Scientist: The site has an exposed tryptophan on one of its strands, close to a tyrosine. The target is a lipocalin-like domain-containing protein from Dysgonomonas: MKHLSCVLLVVLVISCSSDNENEPEYIDNSLLWGSWYRKDTSVDSTVYIFKTDLCTSEYWETWPTTSKVDSYSWTYKLTKDNIILNDKHERPYKLAGNKLSVFENKSTWIEYTKVE

The starting antibody Fv, with heavy chain (HC) and light chain (LC) each numbered sequentially, is: VH: QVQLQQSDAELVKPGASVKISCKASGYEFTDNVIHWAKQKPEQGLEWIGYIFFDTGYAKYNEKFKGKATLTADKSSSTAYMQLNSLTSEDSAVYFCKRNKFKHWGQGTTLTVSS VL: DIQMTQSPASLSVSVGETVTITCRASENIYGRLAWYQQKQGKSPQLLVYAADFESDGVPSRFSGSGSGTQYSLKINSLQSEDFGSYYCQHNYGPPRTFGGGTRLEIK

Here is the predicted structure of the unmutated complex.
Amino acid sequence: MKHLSCVLLVVLVISCSSDNENEPEYIDNSLLWGSWYRKDTSVDSTVYIFKTDLCTSEYWETWPTTSKVDSYSWTYKLTKDNIILNDKHERPYKLAGNKLSVFENKSTWIEYTKVE
Amino acid sequence: QVQLQQSDAELVKPGASVKISCKASGYEFTDNVIHWAKQKPEQGLEWIGYIFFDTGYAKYNEKFKGKATLTADKSSSTAYMQLNSLTSEDSAVYFCKRNKFKHWGQGTTLTVSS
Amino acid sequence: DIQMTQSPASLSVSVGETVTITCRASENIYGRLAWYQQKQGKSPQLLVYAADFESDGVPSRFSGSGSGTQYSLKINSLQSEDFGSYYCQHNYGPPRTFGGGTRLEIK
Repeated sequence: MKHLSCVLLVVLVISCSSDNENEPEYIDNSLLWGSWYRKDTSVDSTVYIFKTDLCTSEYWETWPTTSKVDSYSWTYKLTKDNIILNDKHERPYKLAGNKLSVFENKSTWIEYTKVE
Repeated sequence: QVQLQQSDAELVKPGASVKISCKASGYEFTDNVIHWAKQKPEQGLEWIGYIFFDTGYAKYNEKFKGKATLTADKSSSTAYMQLNSLTSEDSAVYFCKRNKFKHWGQGTTLTVSS
Repeated sequence: DIQMTQSPASLSVSVGETVTITCRASENIYGRLAWYQQKQGKSPQLLVYAADFESDGVPSRFSGSGSGTQYSLKINSLQSEDFGSYYCQHNYGPPRTFGGGTRLEIK
């Protein structure tokens, strides 16, 4: 924000310039791209799939046949500390090697392993 | 809008069987799941089970094993629920639904009366 | 089986008030919870999925929240079209149990 030549103004600053402090700094999300798997119990599993701008959560039941039972998709953006789903829902995350941990529903860390 | 169409209300006698249909429209049918639920008047909802169109695999709430049988006909995009050995406790509205969709089927009212 | 205890069973409130409905799961369901609205004589409709995501077209006055075994649906500034019944349902394995329901009535 520039430049507001108002004059006196000053104005700017900026509160009128409510601009900067409300925008998180988004970073490149390519390290997340791909599929991340977790076996939830002996008979079910969860897969997160990150594409360039969509994240899909799939819930699979593996007995007696392996089948996708539920699927949800969200837009996502990445900051240093959070995955932001649908521009609203922040999920703290940690990425280390082939492991992705996400703090889900403000309650617990869940760890996923890169598929591949 | 109308994506799950259920068959019309049924009035049947105790001991009979009935088959309720749920026709799905408007999407491709690979690995799709239809859920069924029961609602008695002035009572809550009970989950009966689900079925995959593609494979015909069904999973049931234990309470409904033996009472309900779920089937699917992929060629007509229709799921079915058969209820056997009907008693007055089976009188209810039965719904089909998909978890992805906002709207459920419109409901099929079953009345079991002597 | 995971039991869902929903409260309150009924509630009388005025338009403009804020309402909170709760569901407690008998064990952790990891946020796999949906909320449905059912108006008199109609099928239920999805309001919230995955604990805190609003379905398309749901007014912003509805919000879901919760974690572990405790979940809530909040309706801010209640409107006349919001009266009816509300149900939670978990989606963490079968059976996919519903809560007992909450009837929301005009005071």

What kind of evidence is there?

Colleague: Every structure and binding outcome here is computed, with no measurement behind it. Each step is compared with the template, the best design so far.

Scientist: What comes of asparagine in place of HC Phe52, with lysine in place of LC Gly93?

Colleague: Predicted binding is stronger, and both enter the template. In HC CDR2, Asn52 trades packing against target Ser67 and Val69 for a hydrogen bond to Ser67, a natural polar partner. In LC CDR3, Lys93 loses glycine's backbone bond to target Tyr59. Elsewhere, LC Tyr49 gains a hydrogen bond to that tryptophan, target Trp74. Neither substitution can take sole credit.

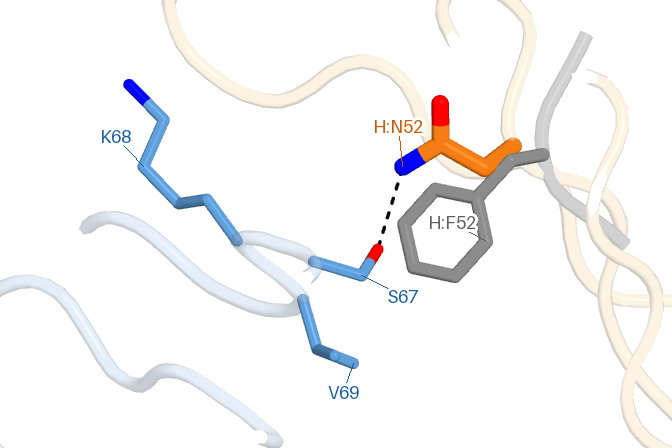
Asparagine in place of HC Phe52 near target Ser67 and Val69, with the old side chain gray, the new orange and target residues blue. Each close-up shows one of several predicted models, with close polar atoms joined by dashes; the text follows the consensus of the predictions, so the two can differ.

Scientist: And glutamine in place of LC Arg32, with valine in place of LC Arg96?

Colleague: The pair weakens predicted binding. Arg32, in CDR1, loses its hold on target Thr46 and Tyr59, while uncharged Val96, in CDR3, cannot keep the salt bridge to target Glu61. The pose shifts too, blurring the cause.

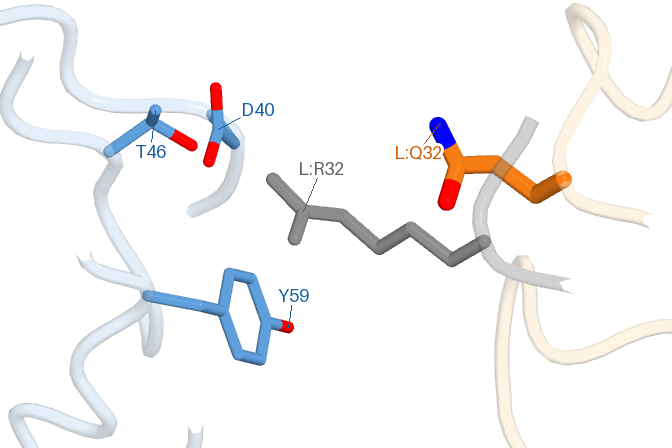
Glutamine in place of LC Arg32, with target Asp40, Thr46 and Tyr59.

Scientist: How about phenylalanine in place of both HC Val33 and LC Asp52?

Colleague: Predicted binding is much weaker. Phe33, in CDR1, still meets target Val69 and adds Lys68, but HC Asn52 loses its bond to Ser67. LC Phe52, in CDR2, exchanges a salt bridge to target Arg91 for contact with Asn105. Either bulk or lost charge could be responsible.

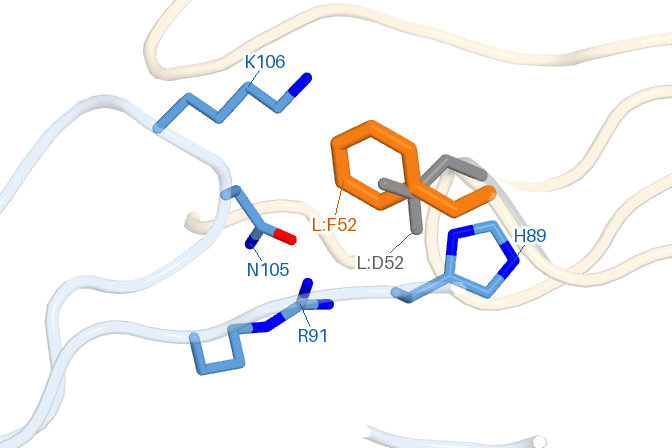
Phenylalanine in place of LC Asp52, with target His89, Arg91, Asn105 and Lys106.

Scientist: What about tryptophan in place of LC Phe53 and aspartate in place of LC Glu54?

Colleague: They give far weaker predicted binding. In CDR2, the larger ring keeps target Trp74 and adds Asn86, but leaves Leu85, His89 and Arg91. Aspartate, one carbon shorter, loses the salt bridge to target Lys88. LC Tyr49 also comes off Trp74.

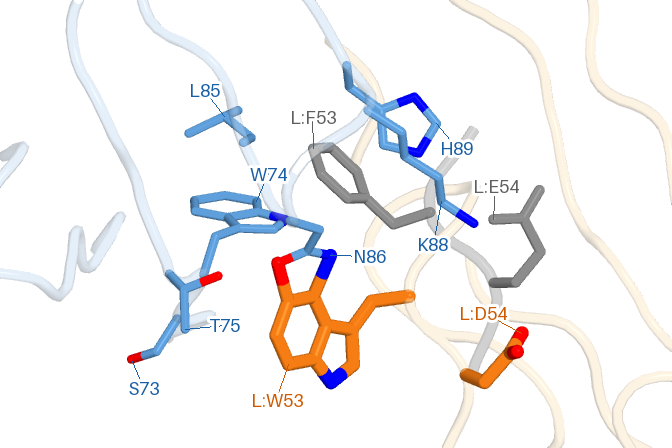
Tryptophan in place of LC Phe53 and aspartate in place of LC Glu54, with target Trp74, Leu85, Lys88 and His89.

Scientist: And isoleucine in place of LC Arg32, alone?

Colleague: Binding is predicted to be weaker. Arginine hydrogen-bonds to target Thr46 and lies against Tyr59, whereas the shorter, nonpolar isoleucine finds no steady partner.

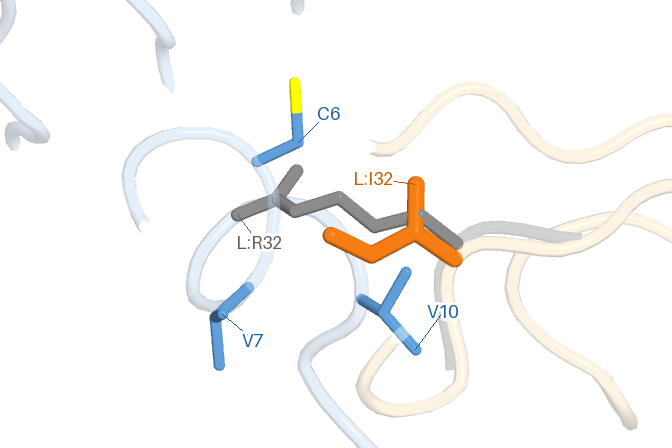
Isoleucine in place of LC Arg32, with the old binder overlaid on the new pose and target Cys6, Val7 and Val10 drawn.

Scientist: What does glycine in place of LC Tyr92 do?

Colleague: Predicted binding is about the same, so the template stays. This CDR3 ring only grazes the target. Without it, the backbones of Gly92 and LC Lys93 bond to target Tyr59, while HC Tyr57 leaves target Pro64. The gains and losses may cancel.

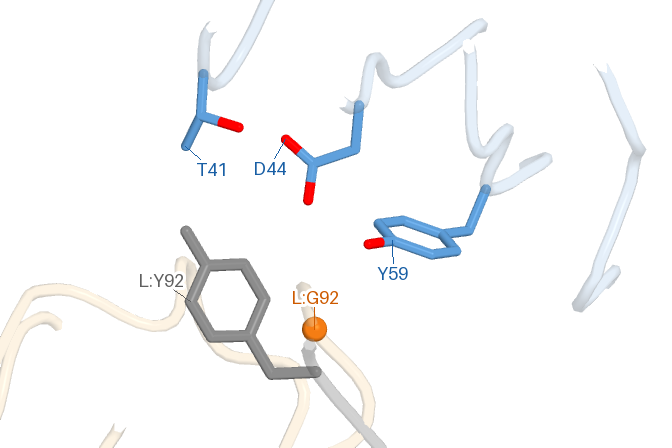
Glycine in place of LC Tyr92, with target Thr41, Asp44 and Tyr59.

Scientist: And glycine in place of HC Val33?

Colleague: Here predicted binding is much weaker. Valine's nonpolar contact with target Val69 vanishes, as does that of HC Tyr50. HC Asn52 and Asn99 lose their bonds to target Ser67 and Asp70. This small side chain seems to help seat its neighbours.

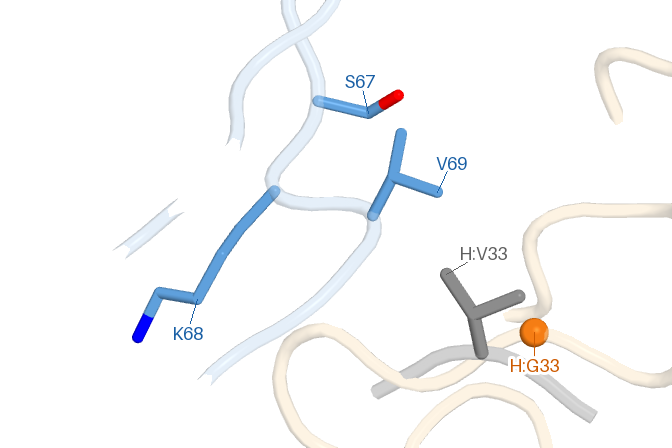
Glycine in place of HC Val33, with target Ser67, Lys68 and Val69.

Scientist: What follows from methionine in place of LC Gly31?

Colleague: Stronger predicted binding, and methionine joins the template. Glycine, in CDR1, scarcely reaches target Asn105, but the flexible methionine rests against both Asn105 and Lys106, plausibly filling a gap. HC Asn32 also gains bonds to the backbone of target Lys68. The improvement comes despite losing the links from LC Arg32 to Thr46 and LC Asp52 to Arg91.

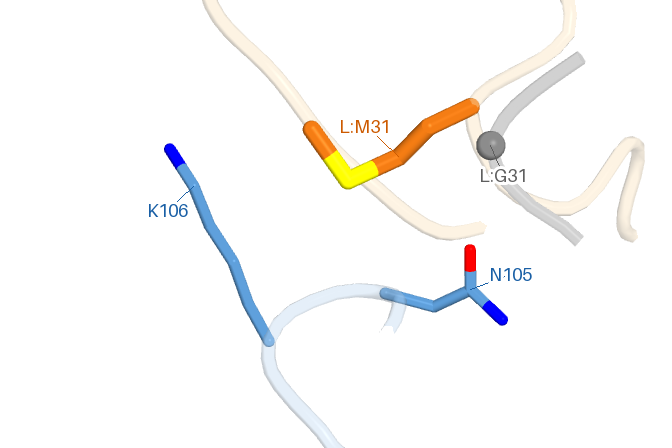
Methionine in place of LC Gly31, with target Asn105 and Lys106.

Scientist: How does lysine in place of LC Arg96 fare?

Colleague: Predicted binding is stronger, so lysine is carried forward. It keeps the salt bridge to target Glu61 but drops arginine's contact with Val69, and HC Lys59 loses its own bridge to Glu61. The contacts don't explain the gain.

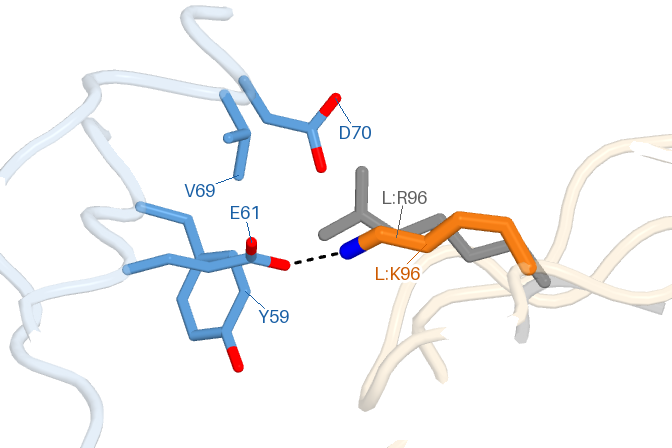
Lysine in place of LC Arg96, with target Tyr59, Glu61, Val69 and Asp70.

Scientist: And phenylalanine in place of LC Tyr49, with arginine in place of LC Tyr92?

Colleague: Together they leave predicted binding weaker. At framework position 49, phenylalanine keeps target Tyr72 but loses both the packing and the hydrogen bond with Trp74. Arg92 gains a salt bridge to target Asp44 and hydrogen bonds to Tyr59, so the missing hydroxyl at 49 is a suspect, though it isn't isolated.

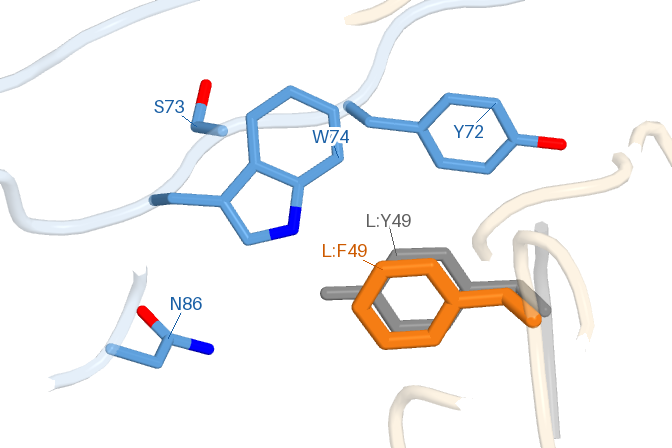
Phenylalanine in place of LC Tyr49, with target Tyr72, Ser73 and Trp74.

Scientist: What about tryptophan in place of LC Tyr49?

Colleague: Predicted binding is far weaker. The new ring still lies against target Tyr72 and Trp74, but the hydrogen bond is gone. Aromatic contact alone appears insufficient, and the extra bulk may also hurt.

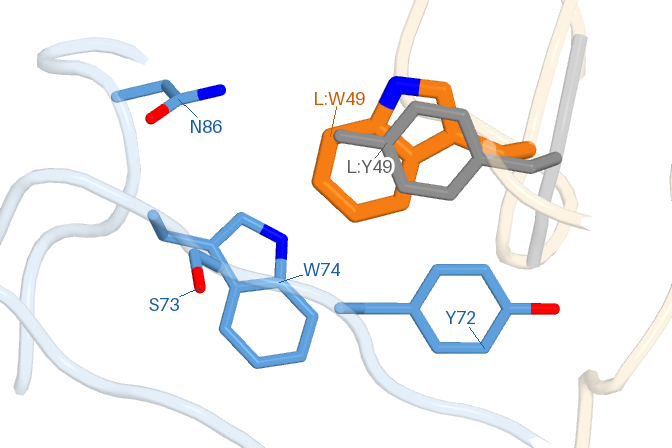
Tryptophan in place of LC Tyr49, with target Tyr72, Trp74 and Asn86.

Scientist: And methionine in place of LC Arg32?

Colleague: It makes predicted binding much weaker, although methionine touches target Tyr59 as arginine does. HC Asn52 loses a bond to the backbone of target Thr66, and LC Ser67 leaves target Lys106. Glutamine, isoleucine and methionine all lack arginine's charge, which may matter beyond its direct contacts.

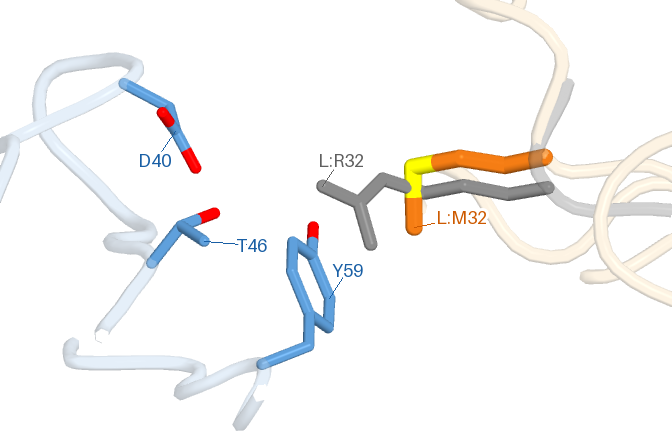
Methionine in place of LC Arg32, with target Asp40, Thr46 and Tyr59.

Scientist: What happens with alanine in place of LC Tyr49 and phenylalanine in place of LC Tyr92?

Colleague: Again, predicted binding is far weaker. Phe92 preserves the contact with target Tyr59, but Ala49 keeps only Tyr72, and LC Met31 and Asp52 lose target Lys106. The substitutions come together, yet every replacement at 49 so far forfeits the hydrogen bond to Trp74.

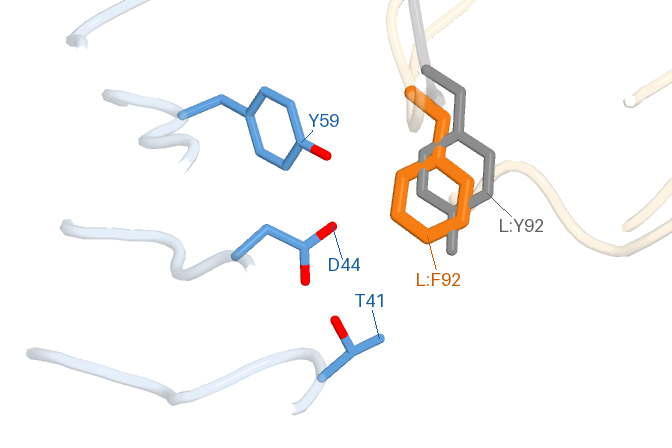
Phenylalanine in place of LC Tyr92, with target Thr41, Asp44 and Tyr59.

Scientist: How about threonine in place of HC Asn32, with aspartate in place of LC Glu54?

Colleague: Much weaker binding is predicted. Asn32, in CDR1, bonds to the backbone of target Lys68 through both its own backbone and its side chain, while threonine hardly makes contact. Asp54 again falls short of a salt bridge to target Lys88. Either loss could count.

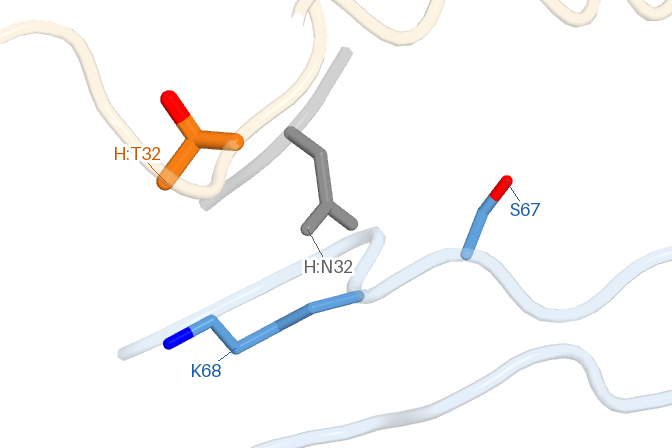
Threonine in place of HC Asn32, with target Ser67 and Lys68.

Scientist: And valine in place of HC Tyr50?

Colleague: Predicted binding comes out weaker. This CDR2 tyrosine hydrogen-bonds to target Glu61 and covers Ser67 and Val69, whereas valine merely brushes Trp63. HC Asp31 also ends up near target Asp70, where like charges may repel.

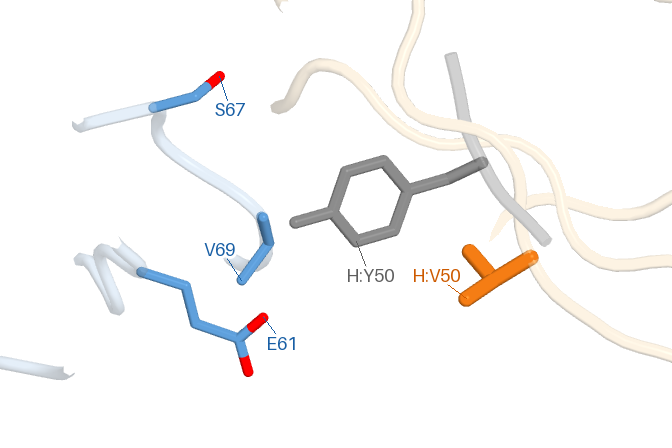
Valine in place of HC Tyr50, with target Glu61, Ser67 and Val69.

Scientist: Which design is best overall?

Colleague: The one carrying HC Asn52 with LC Met31, Lys93 and Lys96. Its predicted binding is far stronger than at the start, and its interface is modelled with confidence: VH: QVQLQQSDAELVKPGASVKISCKASGYEFTDNVIHWAKQKPEQGLEWIGYINFDTGYAKYNEKFKGKATLTADKSSSTAYMQLNSLTSEDSAVYFCKRNKFKHWGQGTTLTVSS VL: DIQMTQSPASLSVSVGETVTITCRASENIYMRLAWYQQKQGKSPQLLVYAADFESDGVPSRFSGSGSGTQYSLKINSLQSEDFGSYYCQHNYKPPKTFGGGTRLEIK

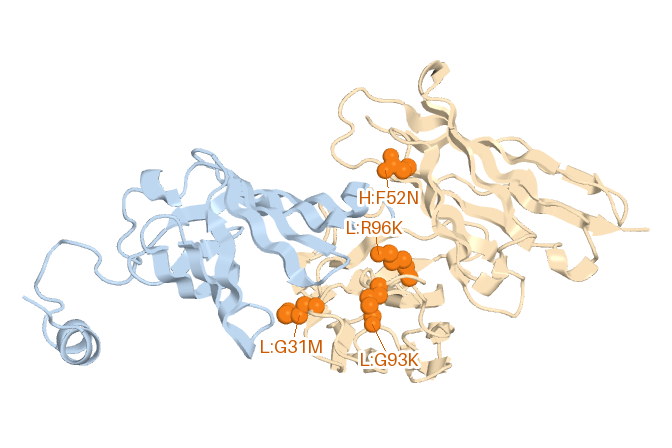
The whole final complex, with the target pale blue, the binder pale orange and side chains that differ from the start as orange spheres.

Scientist: So what does this target want from a binder?

Colleague: The predictions favor tyrosine at LC 49, packing against target Tyr72 and Trp74 and hydrogen-bonding to the latter. Target Glu61 suits a hydrogen-bonding ring at HC 50 and a positive charge at LC 96, preferably lysine. Target Val69 suits a compact nonpolar partner at HC 33, Tyr59 an arginine at LC 32, and the Asn105 loop a flexible methionine at LC 31.

With less certainty, because those substitutions come in pairs, they favor asparagines at HC 32 and 52 along target Thr66 to Lys68, phenylalanine at LC 53 against Trp74, Leu85 and His89, and glutamate at LC 54 to reach Lys88. LC 92 looks tolerant, at least of glycine. They argue against replacing LC Tyr49, neutralizing LC Arg32, or shrinking HC Val33 or Tyr50.